User: The target is a phage head-tail adapter protein.

Target sequence: MIAGRMKYKLALLMPSTIENDFGEAKTTYEQTRIVNAERVKNNGRRSEEVGEHFPDYNAEFNIRDAHPVDENWRVQQLGGHLYTVTNIIPNIDKGMKTLICERVNE

Starting binder sequence: SFAFLLRQILKDLPKQMREFKREFRRVRRQGLSEEEMMEKLSKKASEFVDFDDEEFRLFFRATLGMVDQ

In silico complex, binder last:
């Protein structure tokens, strides 16, 4: 039922952080799985009403709740941009969750 | 496109692919019908890739070619 709307593939990238001898943290990312996702449209709401609109900087994706992912993970949209997950909004009644994401520059 | 997806799996999920090929061989030895094999292996594959039905059928056939070598 939902599969028809989930047109996108996301690679889920798990962070691993190690600290060097000087206390500096280094984060690497490991791809764990590739999942189906629905991209949430900006439903007529602007993120900033007063400035220039940059629709590619933020993305929201719906994925199934069972897929392990957390804040600070990254997601790579296949054929698209790389994002960092900043927040996750569960939708338990539908077995889904929304990944609130910001585009990674470069 | 399925070819792009398969290439991403082989490049970026090699441990999961090796484990899947191992399970593929194990299930194949059980003497199950192809439908039963596909159901079990679809479940195993879903641990690392969400496939739609056509994608999995292609992935199953590609994997069969790999394990038949």
């Amino acid at each position: 039922m939902i599969a028809g709307r989930m047109k996108y593939k996301l690679a889920l990238l798990m962070p691993s952080t190690i600290e060097n001898d000087f206390g500096e943290a280094k984060t690497t990312y490991e791809q764990t799985r590739i999942v189906n996702a629905e991209r949430v449209k900006n439903n007529g709401r602007r993120s900033e009403e007063v400035g220039e609109h940059f629709p590619d900087y933020n993305a929201e994706f719906n994925i199934r709740d069972a897929h392990p992912v957390d804040e600070n993970w990254r997601v790579q949209q296949l054929g698209g941009h790389l994002y960092t997950v900043t927040n996750i909004i569960p939708n338990i009644d539908k077995g889904m969750k929304t990944l609130i994401c910001e585009r990674v520059n470069e | 496109s399925f070819a792009f997806l398969l290439r991403q799996i082989l490049k970026d999920l090699p441990k999961q692919m090796r484990e899947f090929k191992r399970e593929f061989r194990r299930v194949r030895r059980q003497g199950l019908s192809e439908e039963e094999m596909m159901e079990k292996l679809s479940k195993k594959a879903s641990e690392f890739v969400d496939f739609d039905d056509e994608e999995f059928r292609l992935f199953f056939r590609a994997t069969l070619g790999m394990v038949d070598q």

Expert: All structures and binding outcomes here are computed predictions rather than measurements.

User: The starting binder is the template for the first trial. Would you expect E55Q to loosen its hold on the target?

Expert: Yes, the predicted hold loosens. The mutation removes a negative charge from the binder's fourth helix. Neither version has a reliable placement on the target, so contacts cannot explain the drop.

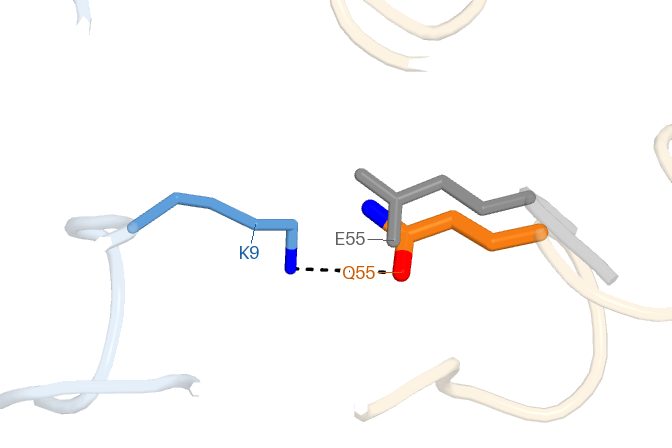
E55Q near target Lys9, with the old side chain gray, the new one orange and the target residue blue. Dashes in these pictures mark polar contacts in a single prediction; the text goes by what most predictions agree on, which may be fewer bonds.

User: Where does the E55D variant land relative to the template?

Expert: Below it in predicted binding. Aspartate keeps the charge on a shorter side chain, and the binder's placement stays uncertain.

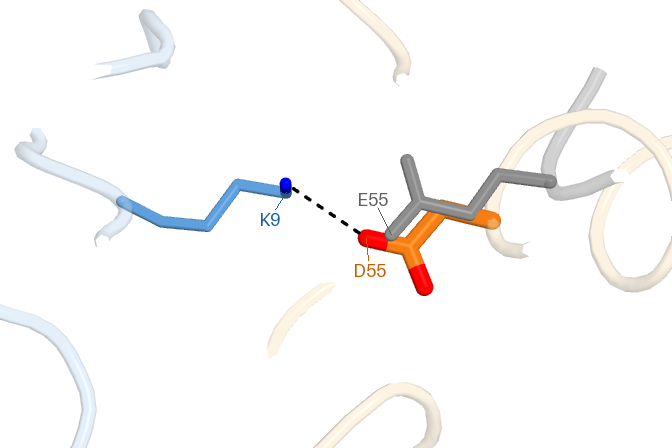
E55D with target Lys9.

User: Is D50Y a gain, a loss or neutral for binding?

Expert: A predicted loss. A large aromatic residue replaces a small acid in a binder loop, with no dependable interface before or after.

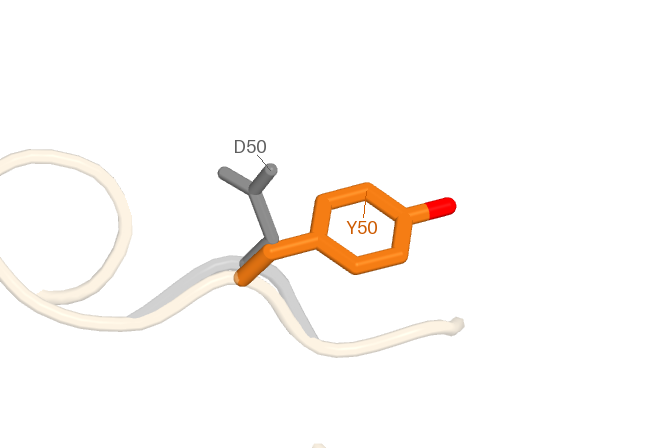
D50Y, with the old binder laid onto the new pose and no target residue close enough to draw.

User: Does the binder bind the target better with E55R?

Expert: No, it is predicted to bind worse, again without a clear pose. Neutralizing, shortening and reversing the charge of binder Glu55 all set the design back.

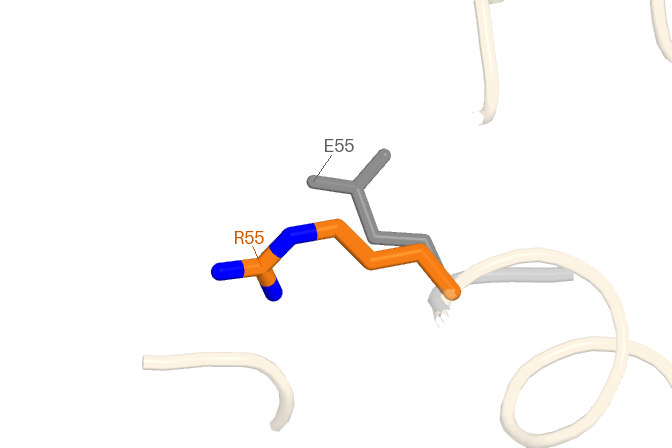
E55R, with the old binder overlaid on the new pose and no target residue nearby.

User: Would you expect D50A to loosen the hold?

Expert: Yes, in the model it loosens. Alanine trims the loop side chain to a methyl group, and there are no trustworthy contacts to interpret.

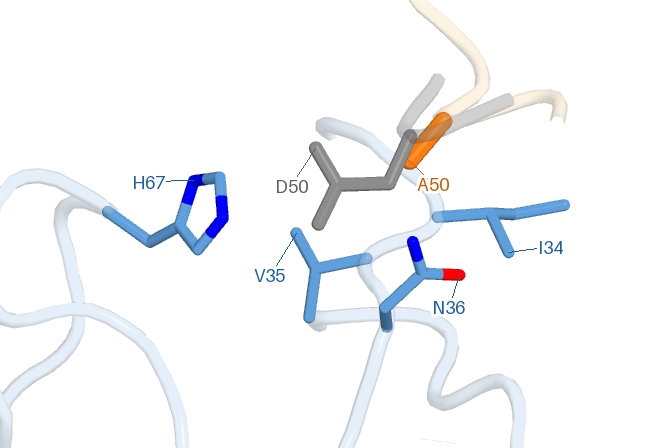
D50A with target Ile34, Val35, Asn36 and His67.

User: Where does F48L with D50S land?

Expert: Below the template in predicted binding. The binder loses an aromatic ring from its third helix and a charge from the loop. Its placement remains unresolved, and the two effects cannot be separated.

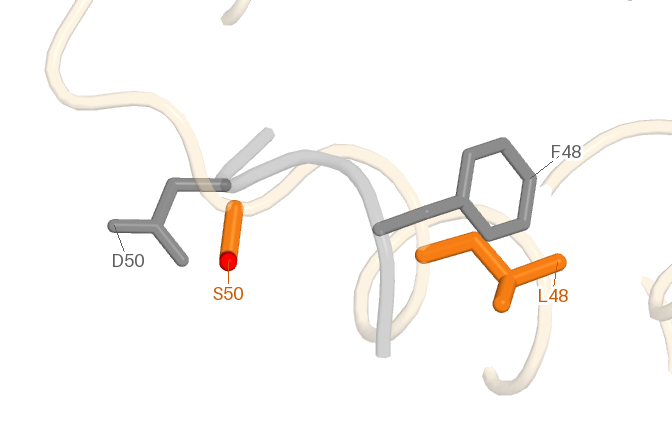
F48L and D50S, with the old binder laid onto the new pose and no target residue in range.

User: How would you label F48T: gain, loss or neutral?

Expert: A computed loss, still without a settled pose. Threonine is smaller than phenylalanine and generally less suited to helices, so it may unsettle the binder's own fold.

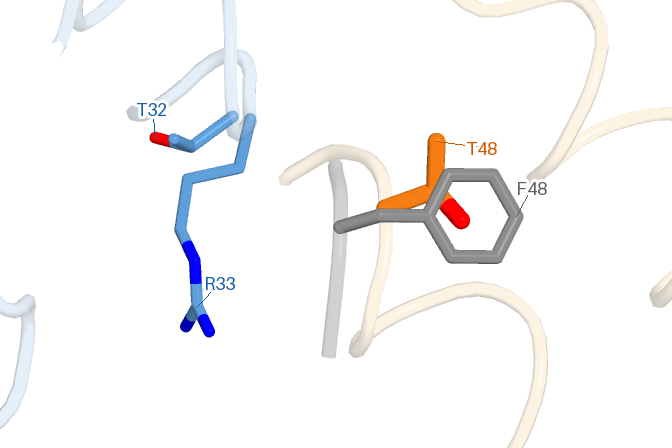
F48T with target Thr32 and Arg33.

User: Is binding better with F48H?

Expert: No, it is predicted to be worse. Histidine keeps a ring, but a smaller, more polar one. A large hydrophobic residue may suit this position, though the placement is too uncertain to show why.

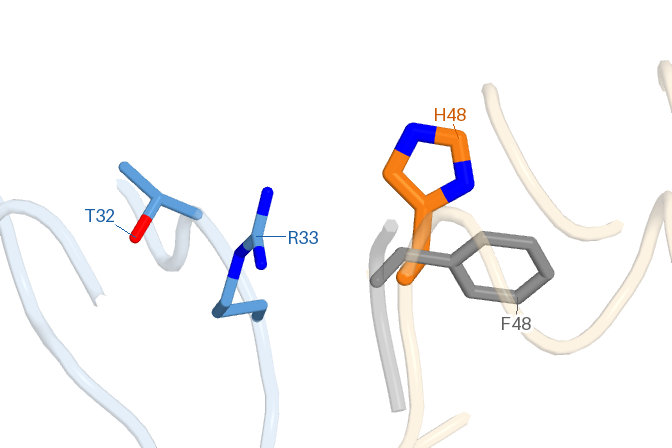
F48H with target Thr32 and Arg33.

User: Would L5Y together with F51E loosen the hold?

Expert: Yes, that is the prediction. The binder's first helix gains an aromatic residue while its loop trades one for an acid. No credible interface emerges, and neither mutation can be blamed alone.

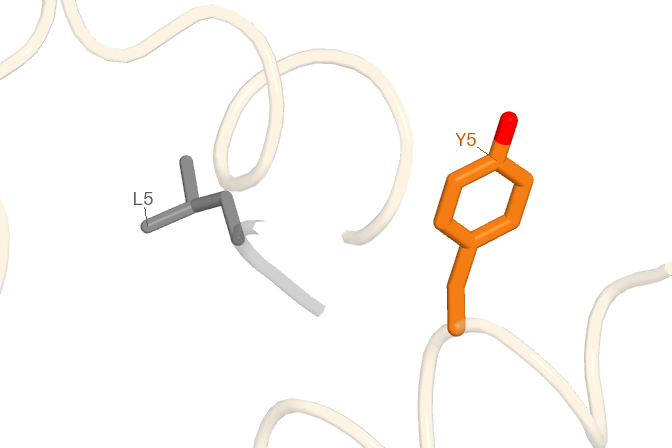
L5Y, with the old binder overlaid on the new pose and no target residue near enough to show.

User: Where does Q16V with D50L land?

Expert: Below the template in modelled binding, so the starting binder stays. Hydrophobic side chains replace polar ones in the second helix and the loop, without giving the binder a definite place on the target.

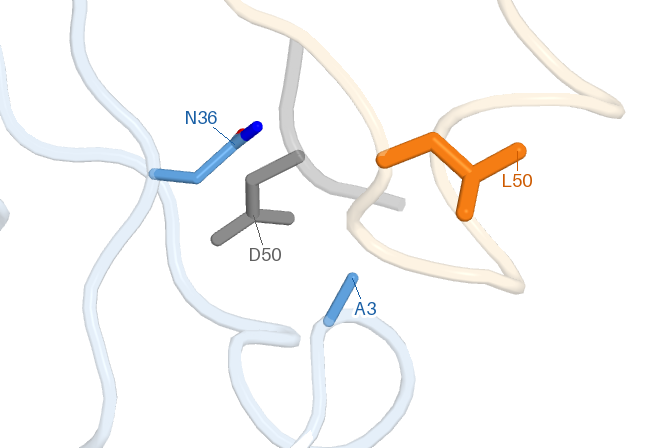
D50L with target Ala3 and Asn36, the old binder laid onto the new pose.

User: Is D50E a gain, a loss or neutral?

Expert: A large predicted gain, and this variant becomes the template. The binder now has a well-defined pose against a target strand. The backbone of its Glu50 hydrogen-bonds to target Lys9 and to the backbone of target Ile34. Glu50 also lies against target Val35, Asn36 and His67, hydrogen-bonds to His67 and the Asn36 backbone, and forms a salt bridge with target Arg64.

Glutamate has aspartate's charge with one more methylene. That reach plausibly lets the acid meet its polar partners while the loop backbone pairs with the strand.

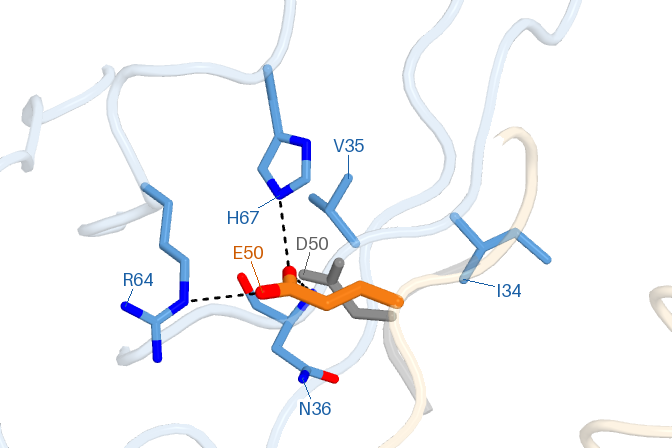
D50E with target Ile34, Val35, Asn36, Arg64 and His67.

User: Does this template bind better with V49P?

Expert: No, it is predicted to bind far worse. Val49, in the binder loop, rests against target Ile34, and with proline the defined pose disappears. Proline restricts the backbone, which may distort the loop right beside Glu50.

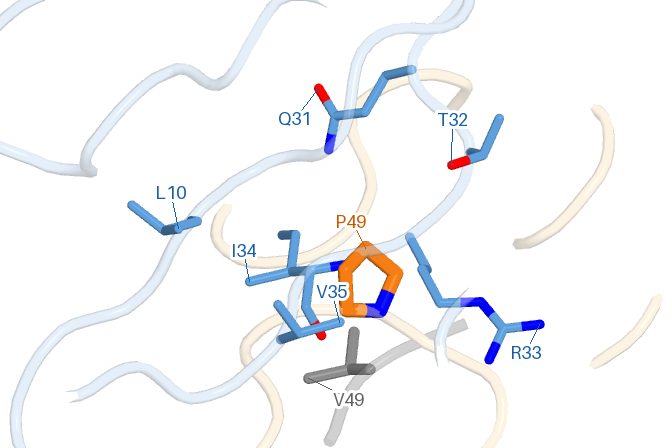
V49P laid onto the earlier pose, with target Leu10 and Gln31 through Val35.

User: Would you expect F48Y with D52L to loosen the hold?

Expert: Yes, the predicted hold loosens greatly, and the placement becomes unreliable. In the template, binder Phe48 shares a backbone hydrogen bond with target Ile34, while Asp52 in the binder loop has no consistent target partner. Tyrosine could make the same backbone bond, so the contacts do not reveal whether the added hydroxyl or the lost acid matters.

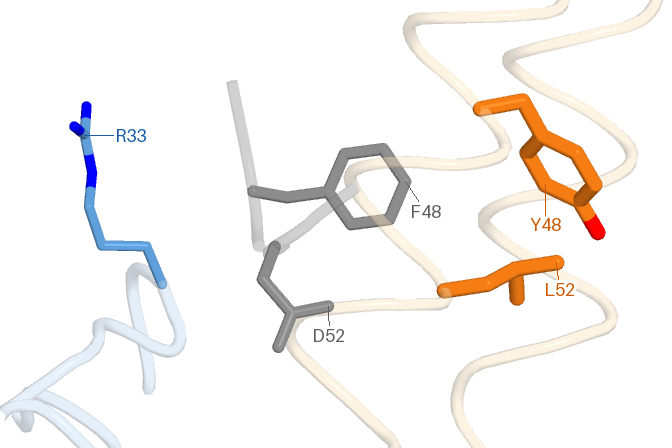
F48Y and D52L laid onto the earlier pose, with target Arg33.

User: Where does K11R with F51L land?

Expert: Above the template in predicted binding, so both mutations carry forward. Binder position 11, in the first helix, has no lasting target contact with either residue. In the loop, Phe51 grazes target Lys9, and Leu51 grazes Lys9 and Asn36. Binder Glu50 also stops packing against target His67, though their hydrogen bond remains. These small shifts do not explain the gain or single out either mutation.

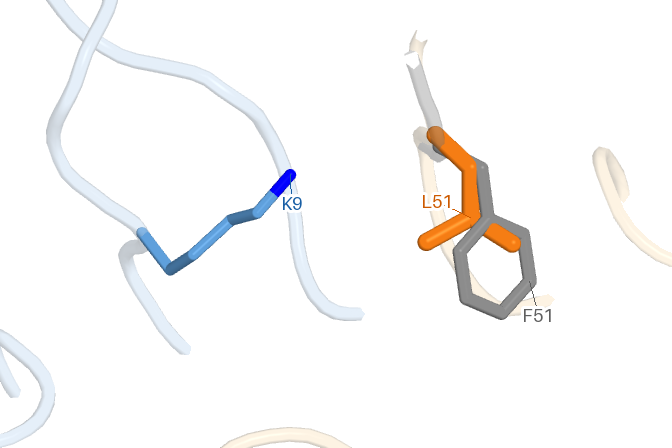
F51L with target Lys9.

User: How would you label L5Y with V49F?

Expert: A large predicted loss. Binder Leu5 sits against target Lys9 and Ile34, and binder Val49 also meets Ile34. With two aromatic replacements, no convincing pose remains. Crowding is a possible cause, but this trial cannot say which ring is responsible.

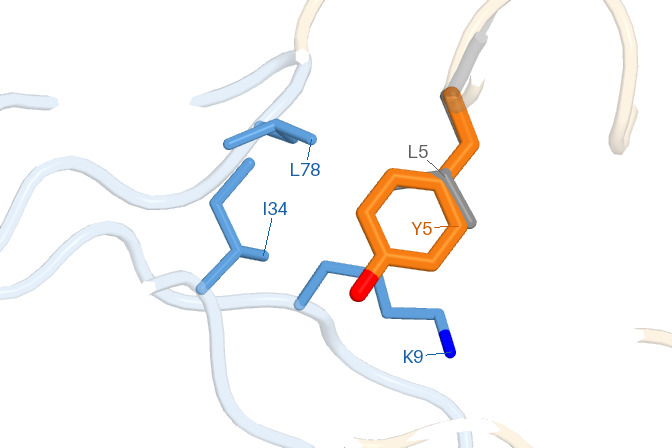
L5Y with target Lys9, Ile34 and Leu78.

User: Does the binder bind better with E50D?

Expert: No, its computed binding is far worse. Yet aspartate keeps the same contacts with target Lys9, Ile34, Val35, Asn36 and His67, so they do not explain the drop. The shorter side chain may make them with poorer geometry, which would fit the earlier gain from lengthening it.

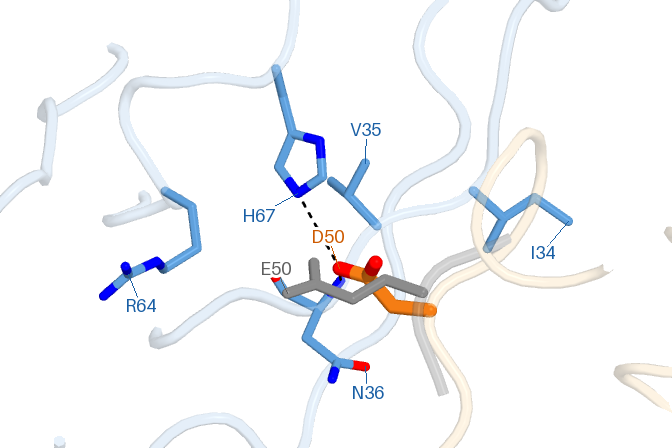
E50D with target Ile34, Val35, Asn36, Arg64 and His67.

User: Would V49F alone loosen the hold?

Expert: Yes, the modelled hold loosens sharply. Valine's contact with target Ile34 gives way to an uncertain placement, even with binder Leu5 intact. Phenylalanine is also hydrophobic, so this result and the proline one suggest that valine's size and shape matter.

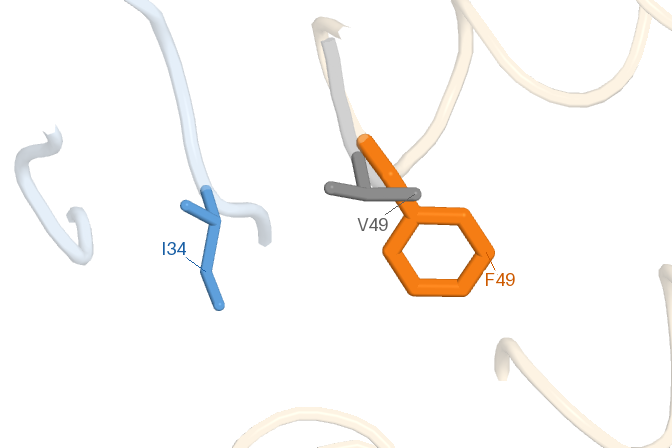
V49F with target Ile34.

User: Where does the D12R variant land?

Expert: Far above the template in predicted binding, and it becomes the new template. Asp12, in the binder's first helix, only brushes target Gln31. Arg12 hydrogen-bonds to Gln31 and packs against it and target Ala11 and Leu78. Binder Leu13 gains contacts with target Thr32 and Arg33, while binder Leu5 loses its contact with Ile34.

Arginine probably suits this mixed surface because its long stem can cover nonpolar groups while its tip donates hydrogen bonds.

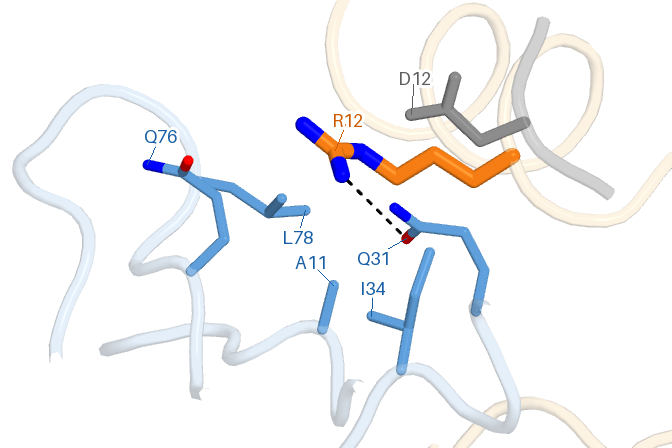
D12R with target Ala11, Gln31, Ile34, Gln76 and Leu78.

User: Is I9Y a gain, a loss or neutral?

Expert: A predicted loss, so the template stays. Ile9, in the binder's first helix, only skims target Ile34. Tyr9 packs against target Gln76 and Leu78 and makes a backbone hydrogen bond to Gln31, while binder Leu6 and Leu10 reach Ile34. However, binder Phe4 loses target Leu78 and Gly79, and binder Leu5 loses target Lys9. The ring may shift the helix, giving up contacts worth more than those it adds.

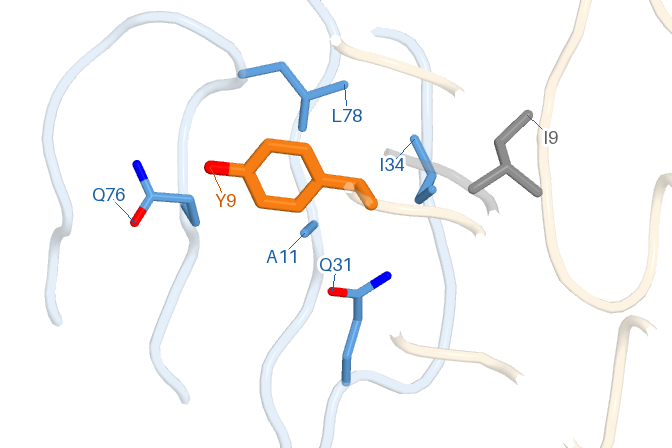
I9Y with target Ala11, Gln31, Ile34, Gln76 and Leu78.

User: Which design is best overall, and what does this target want from a binder?

Expert: The best carries K11R, D12R, D50E and F51L, with a confidently modelled interface and far better predicted binding than the start.

Its sequence: SFAFLLRQILRRLPKQMREFKREFRRVRRQGLSEEEMMEKLSKKASEFVELDDEEFRLFFRATLGMVDQ

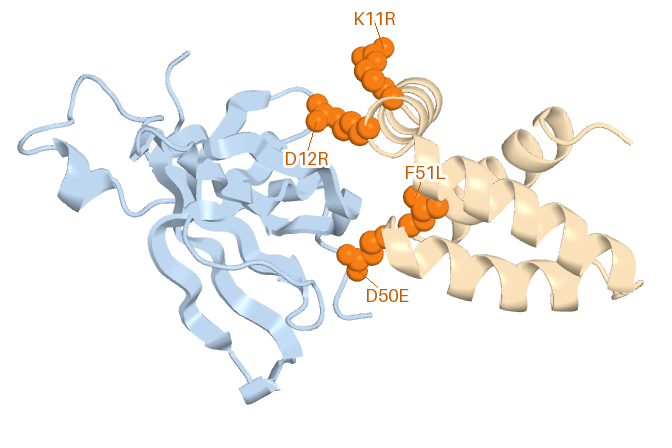
The final complex, with the target pale blue, the binder pale orange and the mutated side chains as orange spheres.

The predictions favor a binder that pairs its backbone with target Ile34 through positions 48 and 50, with a compact valine between them. Position 50 needs glutamate, which engages target Val35, Asn36 and His67; its early salt bridge to Arg64 is not among the final contacts. Binder Glu55 forms a salt bridge with target Lys9, which supports keeping that acid.

On the binder's first helix, they favor arginine at 12 against target Ala11, Gln31 and Leu78. Binder Phe4 and Gln8 also cover Leu78, binder Leu5 meets target Lys9, and Leu13, just past the helix, lies along target Gln31 through Ile34.

They disfavor shortening binder Glu50, proline or phenylalanine at 49, and tyrosine at 9. Replacing Phe48 or Glu55 also fares poorly, though that evidence comes from variants with no reliable pose.